Designing a nanobody against a YlxR domain-containing protein

Our target is a YlxR domain-containing protein from Micrococcales, possibly just one domain of it. The site is mostly helical and mixes polar and charged side chains with hydrophobic ones.

Here is the target: MVASGLRLKPIRTCVGCRQRDSVENLMRVVLVGNTIKINQDGNLPGRGAWFHESCSQLAIDRKGFQRALGATDLVEFEAWLRNKAENMLKSR

And here is our starting nanobody: EVQLVESGGGLVQPGGSLTLSCAASGFTVSKFLMAWYRQAPGKKRELVAGIYVNGITLYMDSVKGRFTISRDNAKNSVYLQMNSLRAEDTAVYYCATSRLGFSISNPDAYALWGQGTLVTVSS

Computed backbone of the complex, before any changes:
Amino acid sequence: MVASGLRLKPIRTCVGCRQRDSVENLMRVVLVGNTIKINQDGNLPGRGAWFHESCSQLAIDRKGFQRALGATDLVEFEAWLRNKAENMLKSR
Amino acid sequence: EVQLVESGGGLVQPGGSLTLSCAASGFTVSKFLMAWYRQAPGKKRELVAGIYVNGITLYMDSVKGRFTISRDNAKNSVYLQMNSLRAEDTAVYYCATSRLGFSISNPDAYALWGQGTLVTVSS
């Protein structure tokens, strides 16, 4: 590996599409109680799961957060995703 | 304004093929989960096929191996190639874009629907 002023980023697996990617292309959630919380600043402690933003719905449908974290409550995550999708349509 | 316009329906013999098209305007199809639903007379609207933002596809069991969903980002369009058609495939077919955060199989998951295109498979 040649690092010409660049720093290597950790590689993680998206729980939606199952592809490996640099963390700079992924979002992280952590388990808090029985729910998942988006780790907006990247610094929340605990075991996390990673996903491409474009794979958000796929991760839900494949139960990726349940498998990776044992999450049983996706209500907050699903609400975040619904709000984002609605804003994309309304921004016209 | 945002809209979806289906086309390509028609009358076809059993064993035949049709290609349905769904042209989107006012938004970019590659940024949304896109799906085809169908509704036969007297039946509930049911998911036929979906394509996720990342390109992964999903099909109902009865159409696997016969139908193919695809997306052409340059034409901002989604297609449903239907082969080996059967009488039970007769329905109005709808293109839809998701309300993300709901189950893909739930019709309430979709924020925008086309007007539908009729496919009739004569028995």

Numbering runs sequentially along each chain, without an antibody scheme. Of the nanobody's binding loops, CDR1 starts against target Met88 and Leu89, CDR2 meets the region around target Leu58, and CDR3 spans target Gln57 and Arg82. Every structure and binding outcome here is computed, and none has been measured.

1. We begin with Gly26Glu in CDR1, where the glycine makes no steady contact. Against the running best, it likely ties on binding. The glutamate finds no partner either, so we keep the starting design.

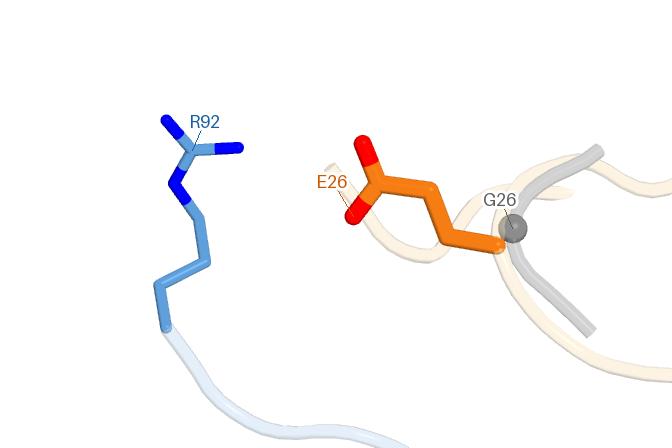
Gly26Glu with target Arg92, showing the old residue in gray, the new in orange and the target in blue. Dashes in these pictures mark polar contacts in a single prediction; the description keeps to bonds found in a majority of the models.

2. Next comes Lys31Leu/Val53Asn, at residues resting on target Met88 and Ser54, respectively. Predicted engagement of the target persists essentially unchanged. Both contacts survive, and Asn53 adds a hydrogen bond to the backbone of target Ser54, perhaps only repaying the cost of shedding water.

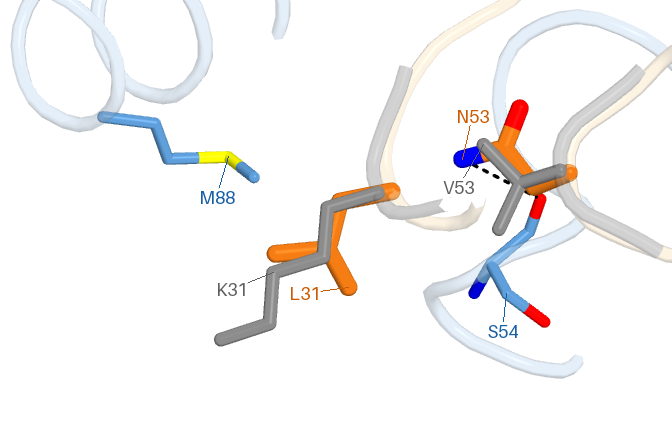
Lys31Leu/Val53Asn with target Ser54 and Met88.

3. Phe102Gln replaces a CDR3 residue that lies against target Arg82 and hydrogen-bonds through its backbone to target Gln57. Put simply, the binder is expected to stick much as before. The packing goes but the backbone bond stays, suggesting that the ring is dispensable.

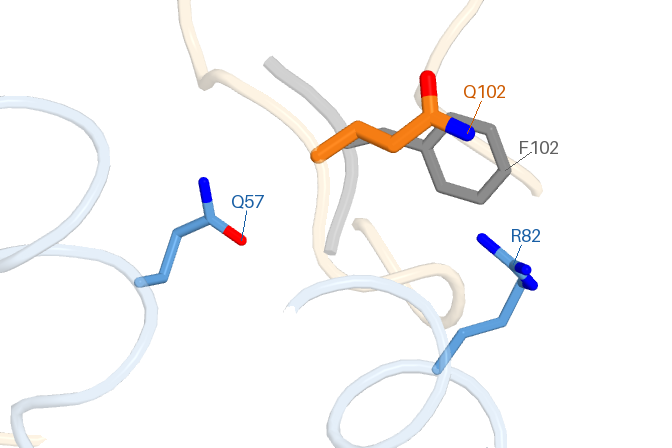
Phe102Gln with target Gln57 and Arg82.

4. Phe32Val/Ile104Leu changes a CDR1 ring touching target Met88 and Leu89, and a CDR3 residue touching target Asp61. Against the running best, the pair likely loses on binding. No reliable placement emerges. Valine may cover the hydrophobic patch poorly, but we cannot separate the two substitutions.

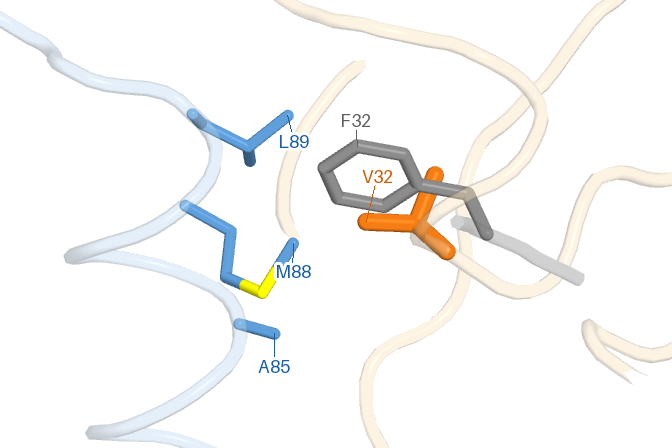
Phe32Val with target Ala85, Met88 and Leu89.

5. Now consider Tyr52Trp/Asn54Asp in CDR2. The tyrosine sits against target Gln57, Leu58 and Asp61, hydrogen-bonding to the last, while the asparagine touches target Cys55. Predicted engagement wanes. The pose becomes uncertain, and the lost hydroxyl, larger ring or new charge could each be responsible.

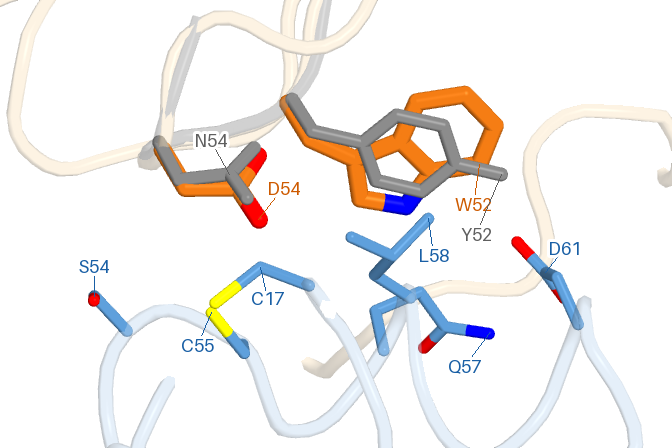
Tyr52Trp/Asn54Asp laid onto the earlier pose, with target Cys17, Ser54, Cys55, Gln57, Leu58 and Asp61.

6. Leu33Phe/Phe102Thr changes a CDR1 leucine grazing target Gln57, along with the ring on target Arg82. The binder is predicted to stick more tightly, and this becomes the running best. Phe33 has no steady contact, Thr102 keeps the backbone bond to target Gln57, and binder Ile104 now also meets that glutamine. The loops may settle differently, though neither substitution alone can take the credit.

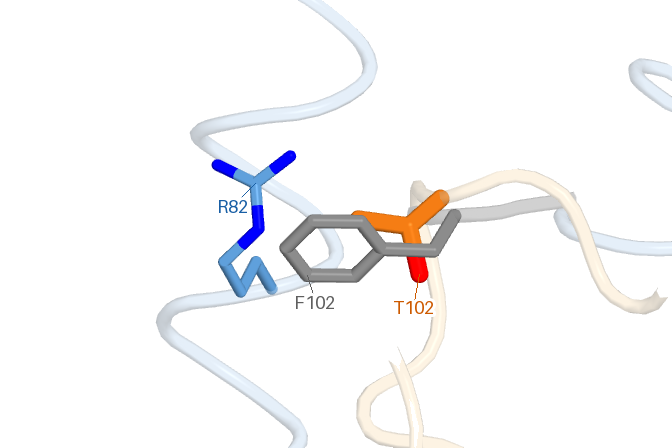
Phe102Thr with target Arg82.

7. Tyr52Asn puts a small amide in place of the ring on target Gln57, Leu58 and Asp61. Against the running best, it likely loses heavily on binding. We get no dependable pose, plausibly because asparagine is too short to supply the tyrosine's packing and hydrogen bond.

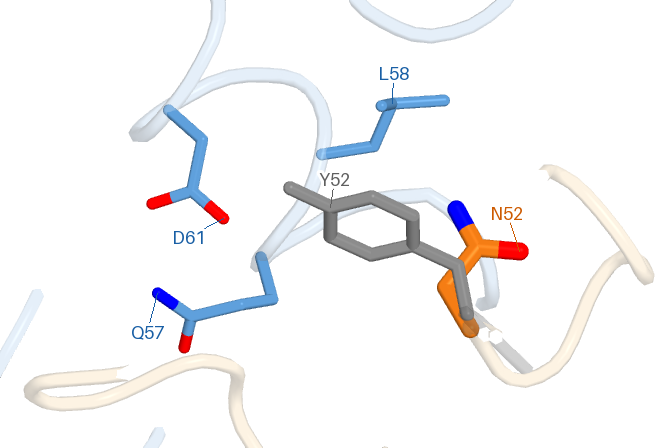
Tyr52Asn laid onto the earlier pose, with target Gln57, Leu58 and Asp61.

8. Leu100Gly removes a CDR3 side chain nestled against target Gln57, Leu81 and Ala85. Predicted engagement intensifies greatly, and we carry this forward. The glycine only brushes target Gln57, Leu81 and Arg82, but binder Arg99 now lies against Arg82. Extra room or backbone freedom may let the loop seat better, so a side chain in contact is not necessarily helping.

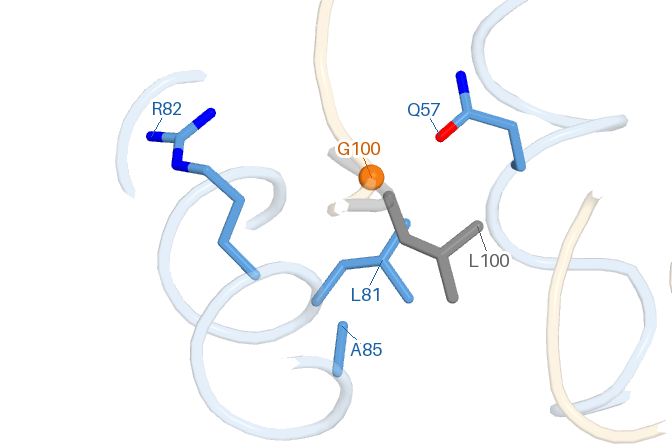
Leu100Gly with target Gln57, Leu81, Arg82 and Ala85.

9. Val53Ala trims the CDR2 residue on target Ser54. Put simply, we expect the binder to stick about as before. Alanine makes the same contact, so valine's extra methyl groups seem to add little.

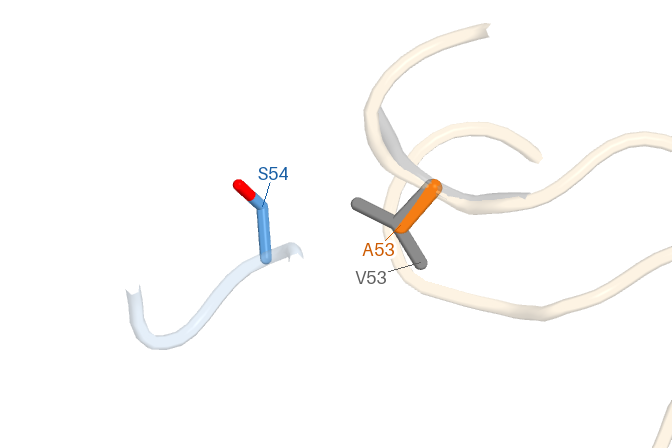
Val53Ala with target Ser54.

10. Thr102Arg replaces a threonine that by now only skims target Asp61 and Glu78. Against the running best, it likely loses on binding. Despite those nearby acids, the arginine forms no salt bridge and merely grazes target Gln57. Its long, charged side chain may be hard to accommodate without a partner.

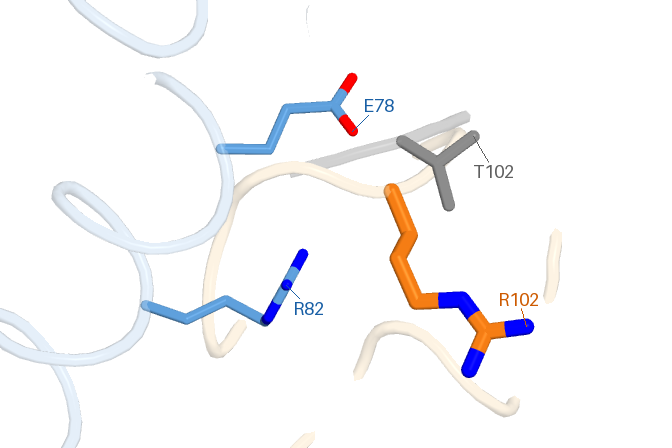
Thr102Arg with target Glu78 and Arg82.

11. Ala111Tyr enlarges a CDR3 residue in light contact with target Leu89. Predicted engagement wanes sharply. The tyrosine presses on Leu89, and binder Ile56 gains contact with target Cys17 and Leu58, but binder Arg99 leaves target Arg82. The bulk may tilt the nanobody out of a better fit.

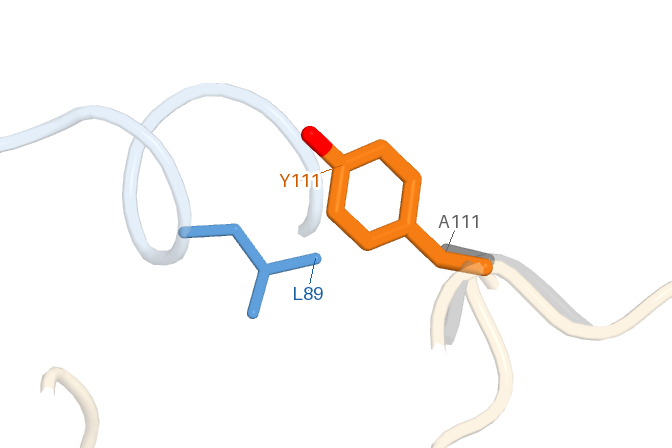
Ala111Tyr with target Leu89.

12. Arg99Glu reverses the charge of the CDR3 residue lying along target Arg82. The binder is predicted to stick less tightly. The glutamate keeps that contact but sits close to target Glu86, where repulsion may outweigh any attraction to the arginine.

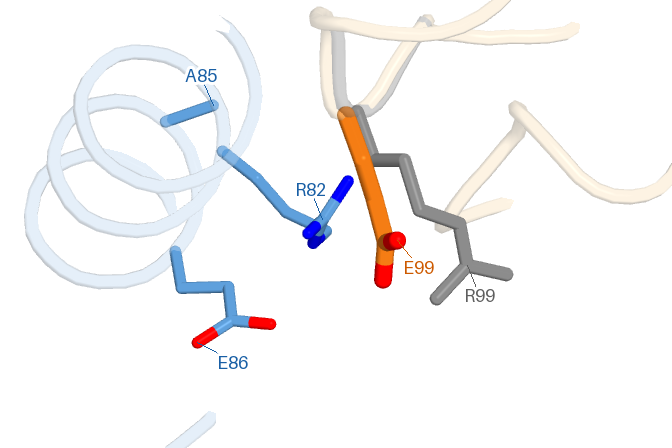
Arg99Glu with target Arg82, Ala85 and Glu86.

13. Thr102Val swaps a hydroxyl for a methyl on the residue skimming target Asp61 and Glu78. Against the running best, it likely ties on binding. Valine lightly touches both, plus target Ile60, suggesting that the hydroxyl matters little. We keep threonine.

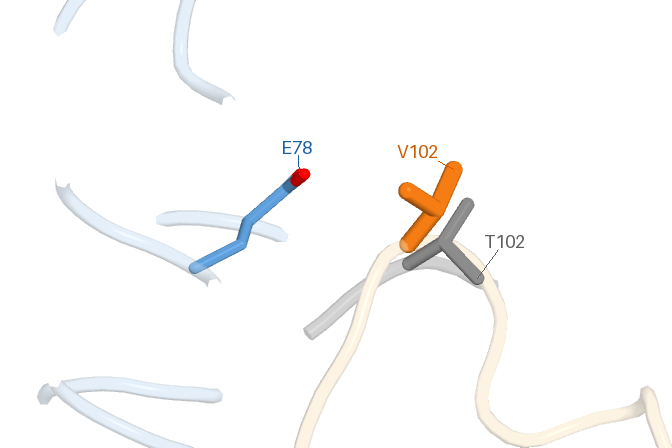
Thr102Val with target Glu78.

14. Gly100Trp places a large ring where glycine brushes target Gln57, Leu81 and Arg82. Modelled engagement wanes. Yet the tryptophan rests on target Leu81 and Ala85, and binder Arg99 gains a salt bridge to target Glu86. These contacts do not explain the loss, though leucine and tryptophan may both hinder a loop shape that glycine allows.

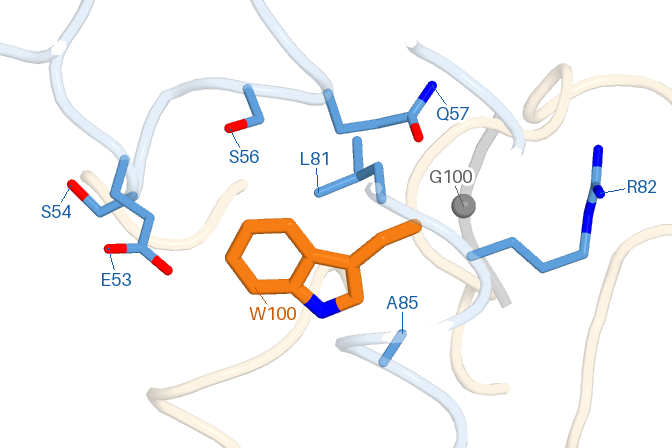
Gly100Trp with target Glu53, Ser54, Ser56, Gln57, Leu81, Arg82 and Ala85.

15. Phe32Leu/Val53Ala changes the ring now covering target Ala85, Met88 and Leu89, and the valine on target Ser54. Put simply, the binder is expected to hold about as before, so neither is kept. Those contacts remain, while binder Ile56 picks up target Cys17 and binder Thr97 picks up target Leu89. Leucine apparently offers enough hydrophobic surface here.

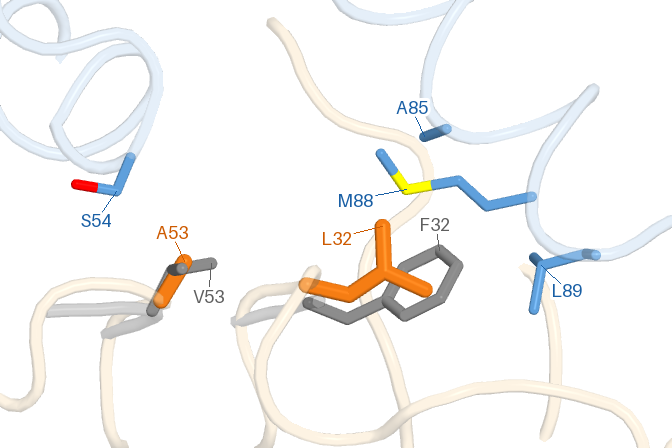
Phe32Leu/Val53Ala with target Ser54, Ala85, Met88 and Leu89.

16. Tyr52Leu offers a branched hydrocarbon where tyrosine meets target Gln57, Leu58 and Asp61. Against the running best, it likely loses on binding by a wide margin. The nanobody cannot be placed with confidence, which suggests that hydrophobicity alone cannot replace the ring and its hydroxyl.

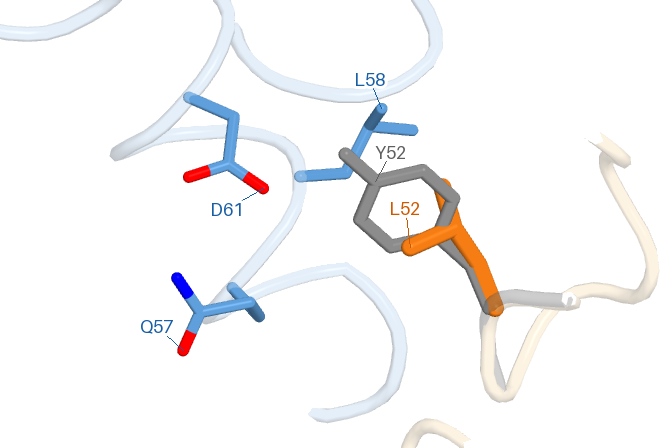
Tyr52Leu laid onto the earlier pose, with target Gln57, Leu58 and Asp61.

17. Leu58Tyr changes the binder's own Leu58, a CDR2 residue without steady target contact. Predicted engagement intensifies, giving us a new running best. The tyrosine has no steady contact either, but binder Ile56 gains packing against the target's Leu58. The benefit may be indirect, through the positioning of CDR2.

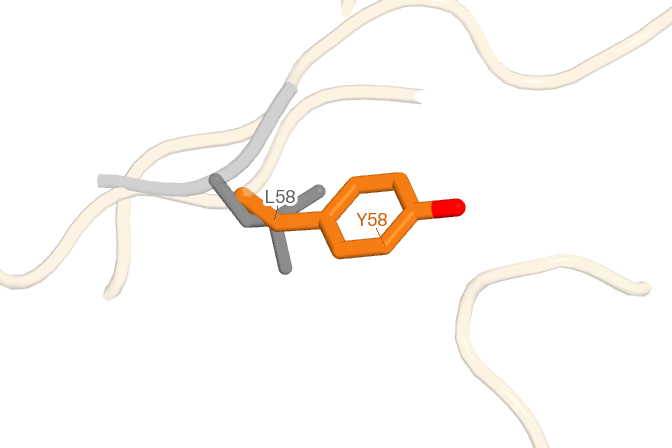
Binder Leu58Tyr, with no target residue close enough to draw.

18. This round tries Ser98Asp, at a CDR3 serine just touching target Gln57. The binder is predicted to stick far less tightly. The aspartate only grazes target Gln57 and Ala85, which explains little, though an unpaired charge could be costly here.

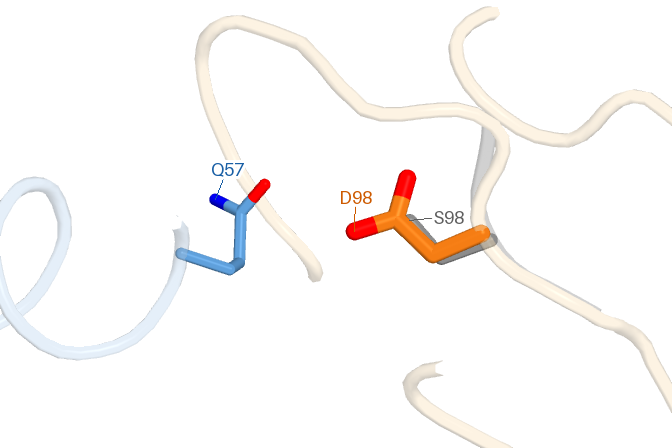
Ser98Asp with target Gln57.

Our best design overall comes from round 17 and carries Leu33Phe/Leu58Tyr/Leu100Gly/Phe102Thr. Its interface is modelled with confidence, and its predicted binding is far better than at the start.

Here is its sequence: EVQLVESGGGLVQPGGSLTLSCAASGFTVSKFFMAWYRQAPGKKRELVAGIYVNGITYYMDSVKGRFTISRDNAKNSVYLQMNSLRAEDTAVYYCATSRGGTSISNPDAYALWGQGTLVTVSS

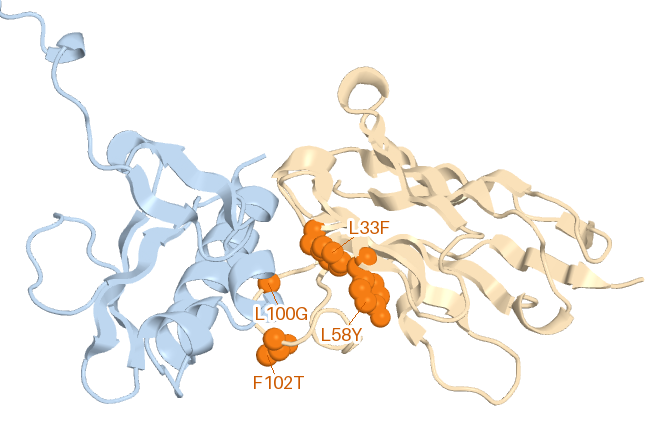
The final complex, with the target pale blue, the binder pale orange and side chains that differ from the start as orange spheres.

So what does this target want? In CDR2, the predictions favor Tyr52, with its ring against target Gln57 and Leu58 and a hydrogen bond to target Asp61. Beside it, hydrophobic Ile56 covers target Cys17 and Leu58. In CDR1, they favor sizeable hydrophobic side chains over target Ala85, Met88 and Leu89, supplied by Phe27 and Phe32, although leucine appears acceptable at 32.

In CDR3, they favor glycine at 100, with Arg99 against target Arg82, the Gly101 backbone bonded to target Gln57, and Ile104 on target Gln57 and Asp61. They also favor binder Tyr58, and Phe33 paired with Thr102, apparently for indirect reasons. Binder positions 53 and 102 allow some variety.

The predictions argue against replacing Tyr52, adding bulk at 100 or 111, placing acids at 98 or 99, and putting arginine at 102. On this surface, they seem to reward a well-seated loop more than added contacts.